A binder for this site on an autophagy-related protein from Pentapetalae faces a mixed chemical problem: nonpolar and aromatic side chains lie among many lysines and arginines and a few aspartates, so the surface must be covered without burying charges that lack a partner.

The target sequence was: MSSGGMAKSYFKQEHDLEKRRAEAARIREKYPDRIPVIVEKAERSDIPNIDKKKYLVPADLTVGQFVYVIRKRIKLSAEKAIFIFVDNVLPPTGAIMSAIYEEKKDEDGFLYVTYSGENTFGSHIPV

The series of variants began from this 82-residue minibinder: MSLEERLEEFKKKLKEYLEEGRERAKKEGRKAINEAINSGAELFASQQEDDDSPEFEKFSQEAFEEFIKFRRRMEEIAEELQ

Structure prediction before any mutation:
């Protein structure tokens, strides 16, 4: 297994699969017009930590709109860059979050999003 | 503050974003519309809590519907100013 496979989500470490699956299913049932998203900082990025990692995102929000939400939640100064990654890939800013969710959601039913101050995922993860 | 009062404040803030976005869009076009929508999205996100009560679920859904209405109105304004 590559070192990338060892960069597991803190949310996954804190909650077993059965509980995560049940929670995502409950969210989708209660709020069918939102998608459950887990937002975590890329390891070794010096960007500020986010105060809340679980988001119920309106299904038709664009990636760019969601990046703005994350930026404000971490109180990032306007001149600093932020990038988000899904499956180590930088999605287009115009992509619709629900489309990404259906394609890239985890087996537990959550979409996992990593944010970083660097636009090159993997190069700063422990080698 | 009650959830009813929070909802009214949320609606009031969205109305402020709409009016400010409309005025700015006259000179800045789509950029101002996008910024207003972004601000509304962040405001909606700030309303989320881990609260299972039926009262909170109702509030959360009402706030969601108000955000969707706000976004639709902003897109309409963009079309009007083309």
């Amino acid at each position: 297994m590559s070192s990338g496979g060892m960069a597991k989500s803190y949310f996954k470490q804190e909650h077993d699969l059965e509980k995560r699956r049940a929670e995502a299913a409950r969210i989708r049932e209660k709020y069918p017009d939102r998608i459950p998203v887990i937002v975590e900082k890329a390891e070794r990025s010096d960007i500020p930590n986010i105060d809340k990692k679980k988001y119920l995102v309106p299904a038709d929000l664009t990636v760019g709109q969601f990046v703005y939400v994350i930026r404000k939640r971490i109180k990032l100064s306007a001149e600093k860059a932020i990038f988000i990654f899904v499956d180590n890939v930088l999605p287009p800013t115009g992509a619709i979050m629900s489309a990404i969710y259906e394609e890239k959601k985890d087996e537990d039913g959550f979409l996992y999003v990593t944010y970083s101050g660097e636009n090159t995922f993997g190069s700063h993860i422990p080698v | 503050m009650s959830l009813e009062e929070r909802l009214e404040e949320f609606k009031k803030k969205l109305k402020e974003y709409l009016e400010e976005g409309r005025e700015r869009a006259k000179k800045e076009g789509r950029k101002a519309i996008n910024e207003a929508i972004n601000s509304g999205a962040e405001l909606f996100a700030s309303q989320q809590e881990d609260d299972d009560s039926p009262e909170f679920e109702k509030f959360s859904q009402e706030a969601f519907e108000e955000f969707i209405k706000f976004r639709r109105r902003m897109e309409e304004i963009a079309e009007e100013l083309q």

All structures were computed, and every statement about binding is a prediction drawn from a modeled interface, not a measurement. In the starting model, the binder met the target through helix 2, helix 3 and the loop between them.

In step 1, the binder bearing Q61N was predicted to engage the target far less tightly than the starting design, which remained the current lead. On binder helix 3, both amides hydrogen-bonded to target R34, and the shorter asparagine also rested against target Y31. Binder F67 lost contact with target L61, but these small changes did not clearly explain so large a loss.

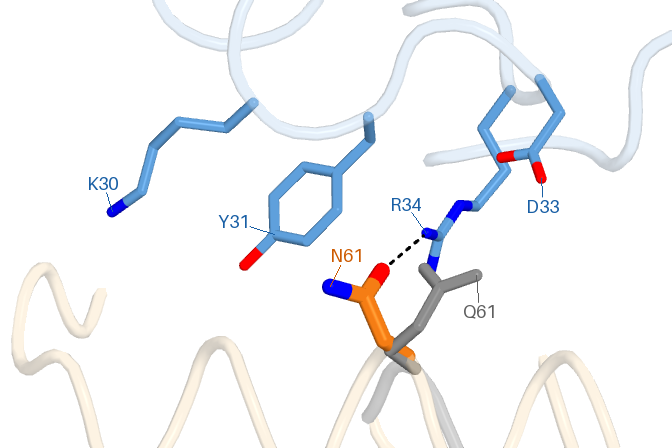
Q61N near target Y31 and R34, with the old side chain in gray, the new one in orange and target residues in blue. These views use one predicted model apiece and draw its polar contacts as dashes; some don't hold up in repeat predictions, and the text doesn't count them.

Step 2, F67L, rendered the binder far less potent in predicted binding than the current lead. The phenylalanine on helix 3 had lain against target P58 and L61, and with leucine the binder could not be placed reliably. The smaller side chain probably covered this nonpolar patch too poorly.

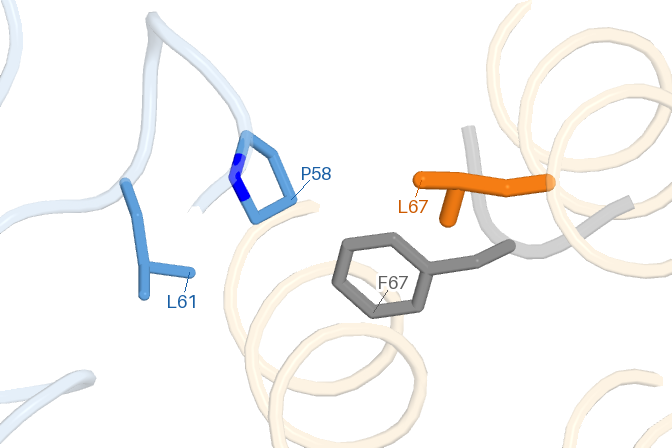
F67L beside target P58 and L61.

Introduced into the current lead in step 3, I68Q produced a computed gain in binding and was carried forward. The isoleucine on helix 3 had only grazed target D60, whereas glutamine hydrogen-bonded to it, plausibly giving the carboxylate a more suitable neighbor. Binder R71 also gained a hydrogen bond to the backbone of that aspartate, while binder S60 lost its backbone bond to target R34.

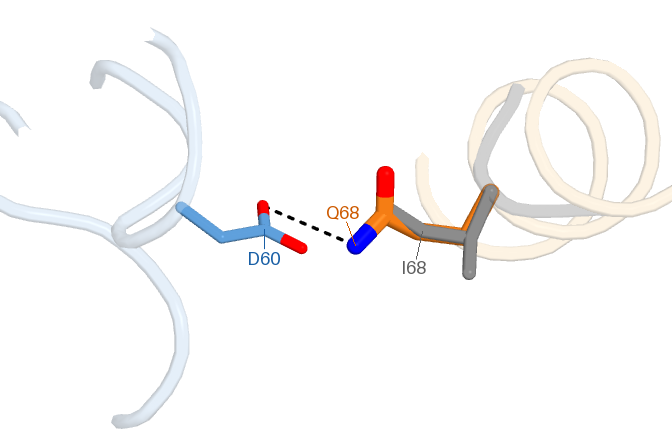
I68Q beside target D60.

Relative to the current lead, F67K in step 4 made a far poorer predicted binder. No dependable binding pose emerged once the ring over target P58 and L61 was gone. As leucine had also fared badly, the loss of the broad aromatic surface may have mattered as well as the added charge.

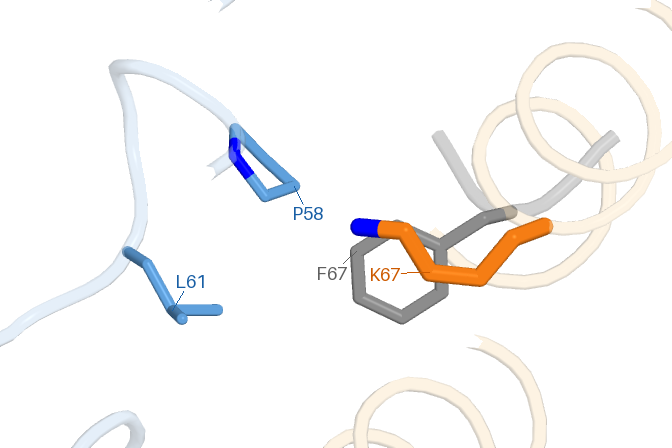
F67K with target P58 and L61.

For the variant carrying E57V and R71E, in step 5, predicted affinity fell steeply. On helix 3, binder E57 had formed a salt bridge with target K30, and binder R71 another with target D60. The variant had no trustworthy pose. Valine removed one charge and glutamate reversed the other, probably repelling the aspartate, although the two effects were not separated.

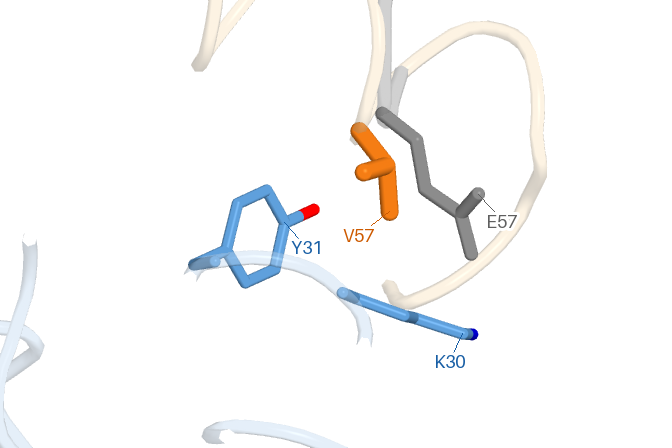
E57V near target K30 and Y31, with the variant laid onto the earlier design's pose.

In step 6, the binder bearing N38W was expected to engage the target less tightly than the current lead. The asparagine on helix 2 had touched target Y68, and tryptophan reached target Q65 as well. The extra contact brought no benefit, which suggested limited room against this target helix.

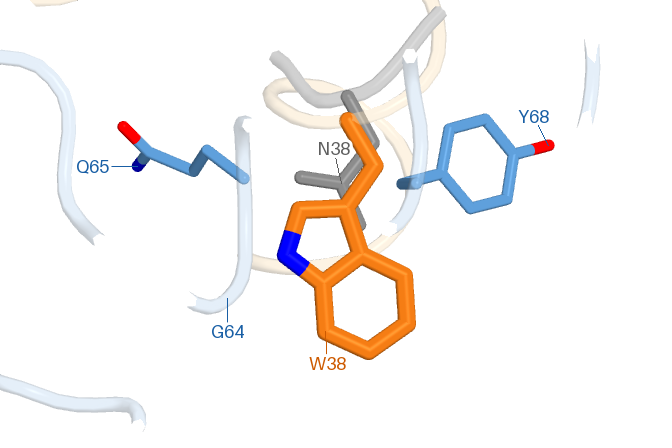
N38W near target G64, Q65 and Y68.

Step 7, Q61S, left predicted binding about as potent as that of the current lead and was not retained. Serine gave up the hydrogen bond to target R34 and only brushed that residue and target Y31. Binder S60 regained its backbone bond to the arginine, which may have compensated.

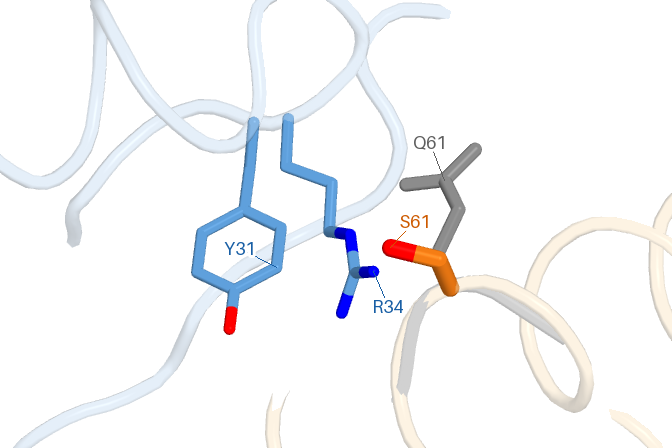
Q61S beside target Y31 and R34.

Introduced in step 8, F44E produced a large loss in computed binding. The phenylalanine on helix 2 had leaned on target R34 and P58, and the variant could not be positioned with confidence. Although glutamate can pair with arginine, it was probably a poor substitute for a ring covering the nonpolar proline.

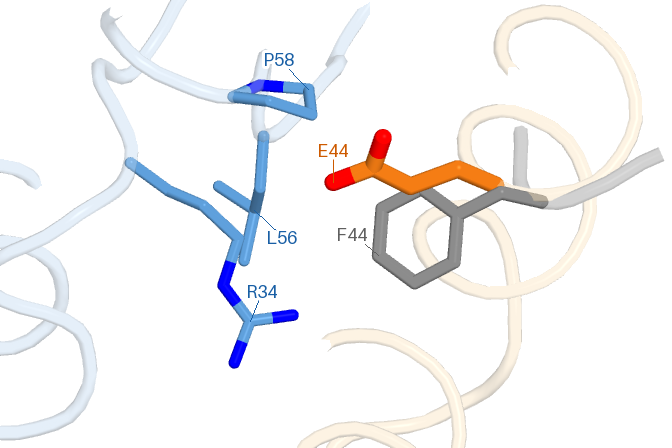
F44E near target R34, L56 and P58, with the variant superimposed on the earlier design's pose.

In step 9, A45L made a better predicted binder than the current lead and was kept alongside I68Q. Alanine on helix 2 had scarcely reached target V69, whereas leucine settled against target F66 and V69. The longer side chain likely filled hydrophobic space that the methyl group had left open.

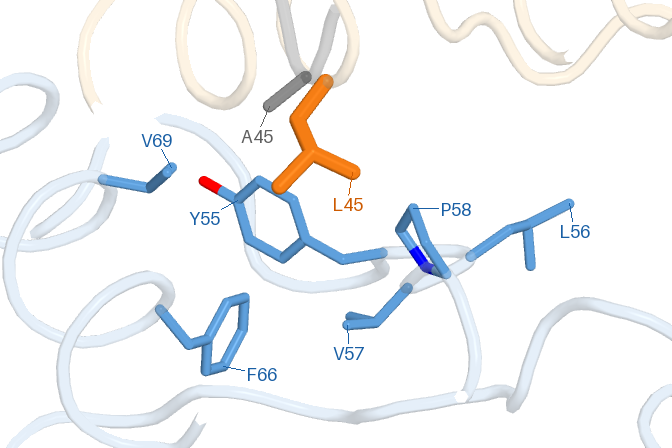
A45L among target Y55, V57, F66 and V69.

For the variant with L45W and S46Y, in step 10, modeled affinity fell sharply. Tryptophan contacted target Y55, V57, F66 and V69 and made a backbone hydrogen bond to target R73, which the tyrosine, like the serine, hardly touched. Elsewhere, binder D50 switched its salt bridge from target K54 to K52, and binder E42 and E57 lost packing against target V69 and K30, respectively. The added bulk may have shifted the interface, but neither swap was tested alone.

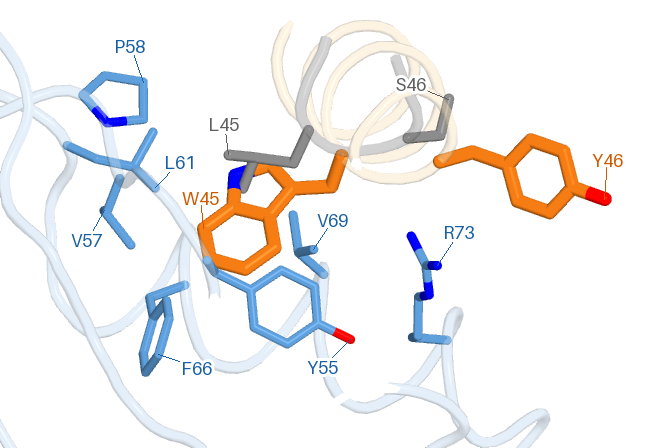
L45W and S46Y with target Y55, V57, F66, V69 and R73.

In step 11, the binder bearing N38G and F44L was predicted to engage the target more tightly, and it became the current lead. Glycine gave up close contact with target Y68, while leucine preserved nonpolar cover of target P58. Binder N34 now packed against and hydrogen-bonded to target Q65, and binder E35 met target Y68, although binder L45 left target F66 and V69 and binder E57 lost packing against target K30. Removing a side chain may have let helix 2 settle differently, but the gain belonged to the pair.

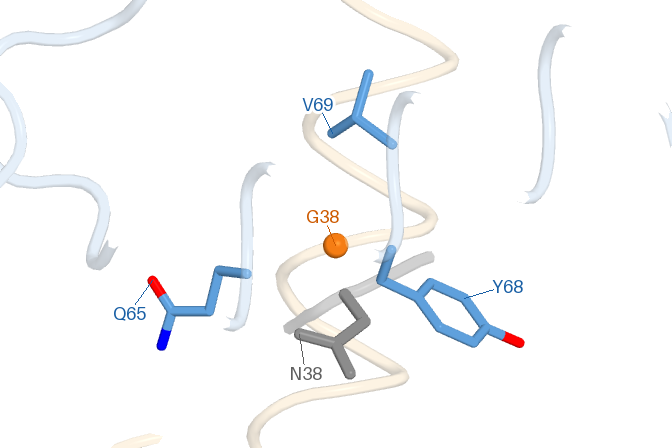
N38G facing target Q65, Y68 and V69.

Step 12, G38A with S39A, rendered predicted binding less potent than that of the current lead. Binder A38 pressed on target Q65 and Y68, and binder N34 lost its packing against that glutamine, while binder position 39 stayed marginal. This fitted the crowding inferred from N38W, though a contribution from S39A could not be excluded.

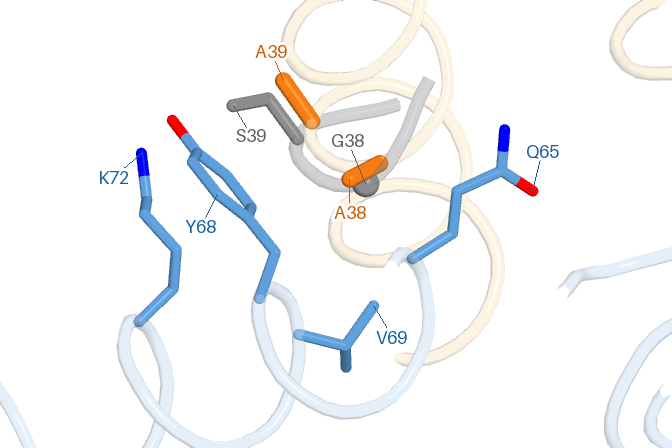
G38A and S39A near target Q65, Y68, V69 and K72.

Introduced in step 13, F64V produced a loss in modeled binding. The ring on helix 3 had spanned target D33, R34 and P58, but valine reached only the arginine, probably leaving the patch underfilled. Binder S60 also replaced binder Q61 as a hydrogen-bond partner of target R34.

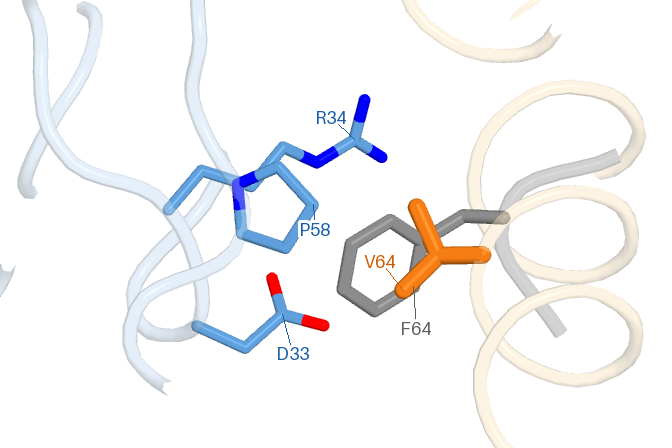
F64V beside target D33, R34 and P58.

Relative to the current lead, R71K in step 14 made a roughly equivalent predicted binder and was not adopted. Lysine kept the salt bridge to target D60, bonded to its backbone and touched target L61, while binder D50 lost its bridge to target K54. Either positive side chain appeared to suit the aspartate.

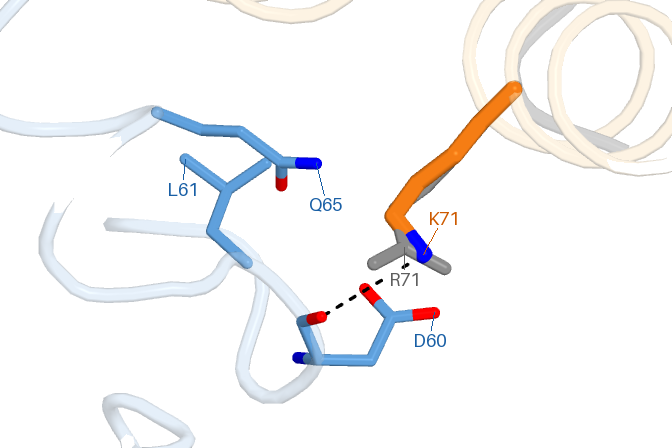
R71K near target D60, L61 and Q65.

For the E35M variant, in step 15, expected affinity stayed about level, and the current lead stood. Methionine on helix 2 lay against target Y68 as glutamate had, suggesting that this contact did not depend on charge. The bridge from binder D50 to target K54 was again absent.

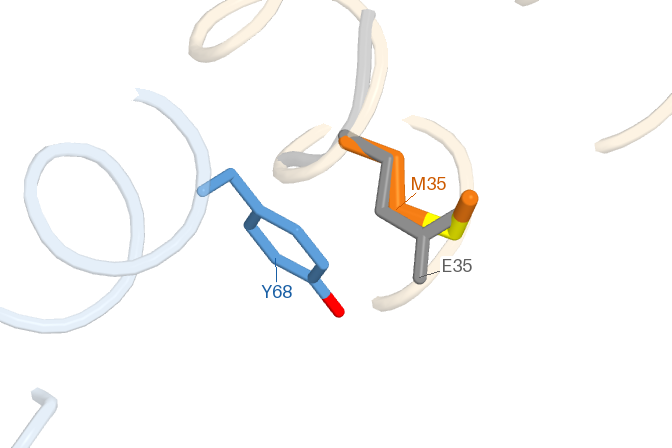
E35M beside target Y68.

In step 16, the binder bearing A41I and F64Y was computed to engage the target far less tightly than the current lead. On helix 2, isoleucine extended the alanine's contact with target L61 to Q65 and V69, while binder N34 and I37 lost their hold on target Q65. Tyrosine kept the phenylalanine's contacts with target D33, R34 and P58. Crowding by isoleucine, burial of the tyrosine hydroxyl or both could have been responsible.

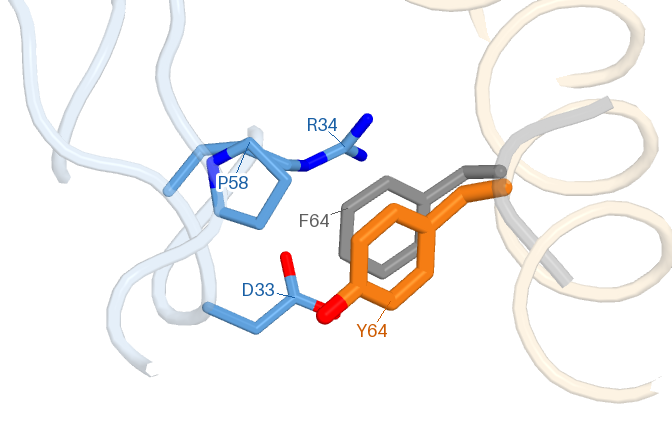
F64Y with target D33, R34 and P58.

Step 17, E35K with Q61E, left predicted binding about as potent as before, and neither swap was kept. Lysine still lay against target Y68, and glutamate turned the hydrogen bond with target R34 into a salt bridge. Binder Y17 and E57 gained hydrogen bonds to target K72 and Y31, respectively. The contacts did not explain why these additions brought no net benefit.

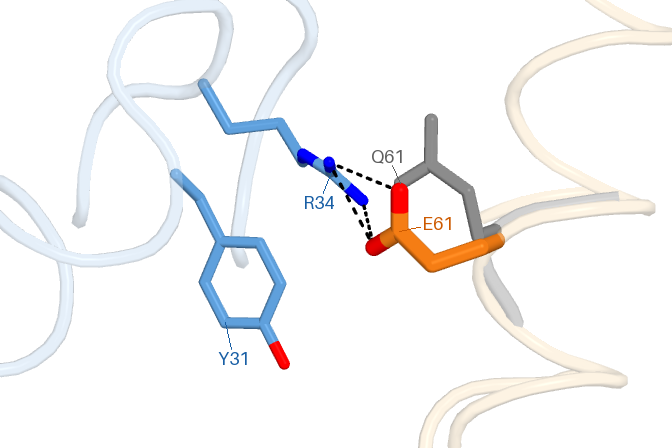
Q61E near target Y31 and R34.

The best design overall was that of step 11, which carried N38G, F44L, A45L and I68Q. It had a confidently modeled interface and ranked far above the start in predicted binding. Its sequence was: MSLEERLEEFKKKLKEYLEEGRERAKKEGRKAINEAIGSGAELLLSQQEDDDSPEFEKFSQEAFEEFQKFRRRMEEIAEELQ

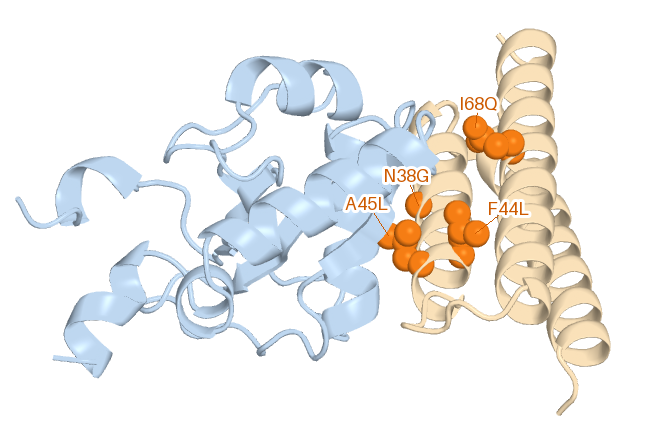
The final complex, with the target in pale blue, the binder in pale orange and side chains that differ from the start as orange spheres.

The predictions favored a nonpolar center, with binder F64, F67 and a hydrophobic residue at 44 gathered around target P58. They also favored leucine at binder 45, which in the final model lay against target Y55 and V57. Along the target helix bearing Q65 and Y68, they leaned toward glycine at binder 38 and alanine at 41, although that evidence came largely from paired swaps. Around this center, they favored glutamine at binder 68 and arginine or lysine at 71 for target D60, and the best design retained binder E57 against target K30 and binder Q48 against target K52 and L56.

Binder position 35 accepted long side chains of differing charge, and position 61 accepted serine or, alongside E35K, glutamate, but not asparagine. The predictions disfavored smaller side chains at binder 64 or 67, glutamate at 44, lysine at 67 and tryptophan at 38. They also disfavored disrupting both helix 3 salt bridges together and adding paired bulk at binder 45 and 46 or at 41 and 64, even where the larger residues touched more of the target.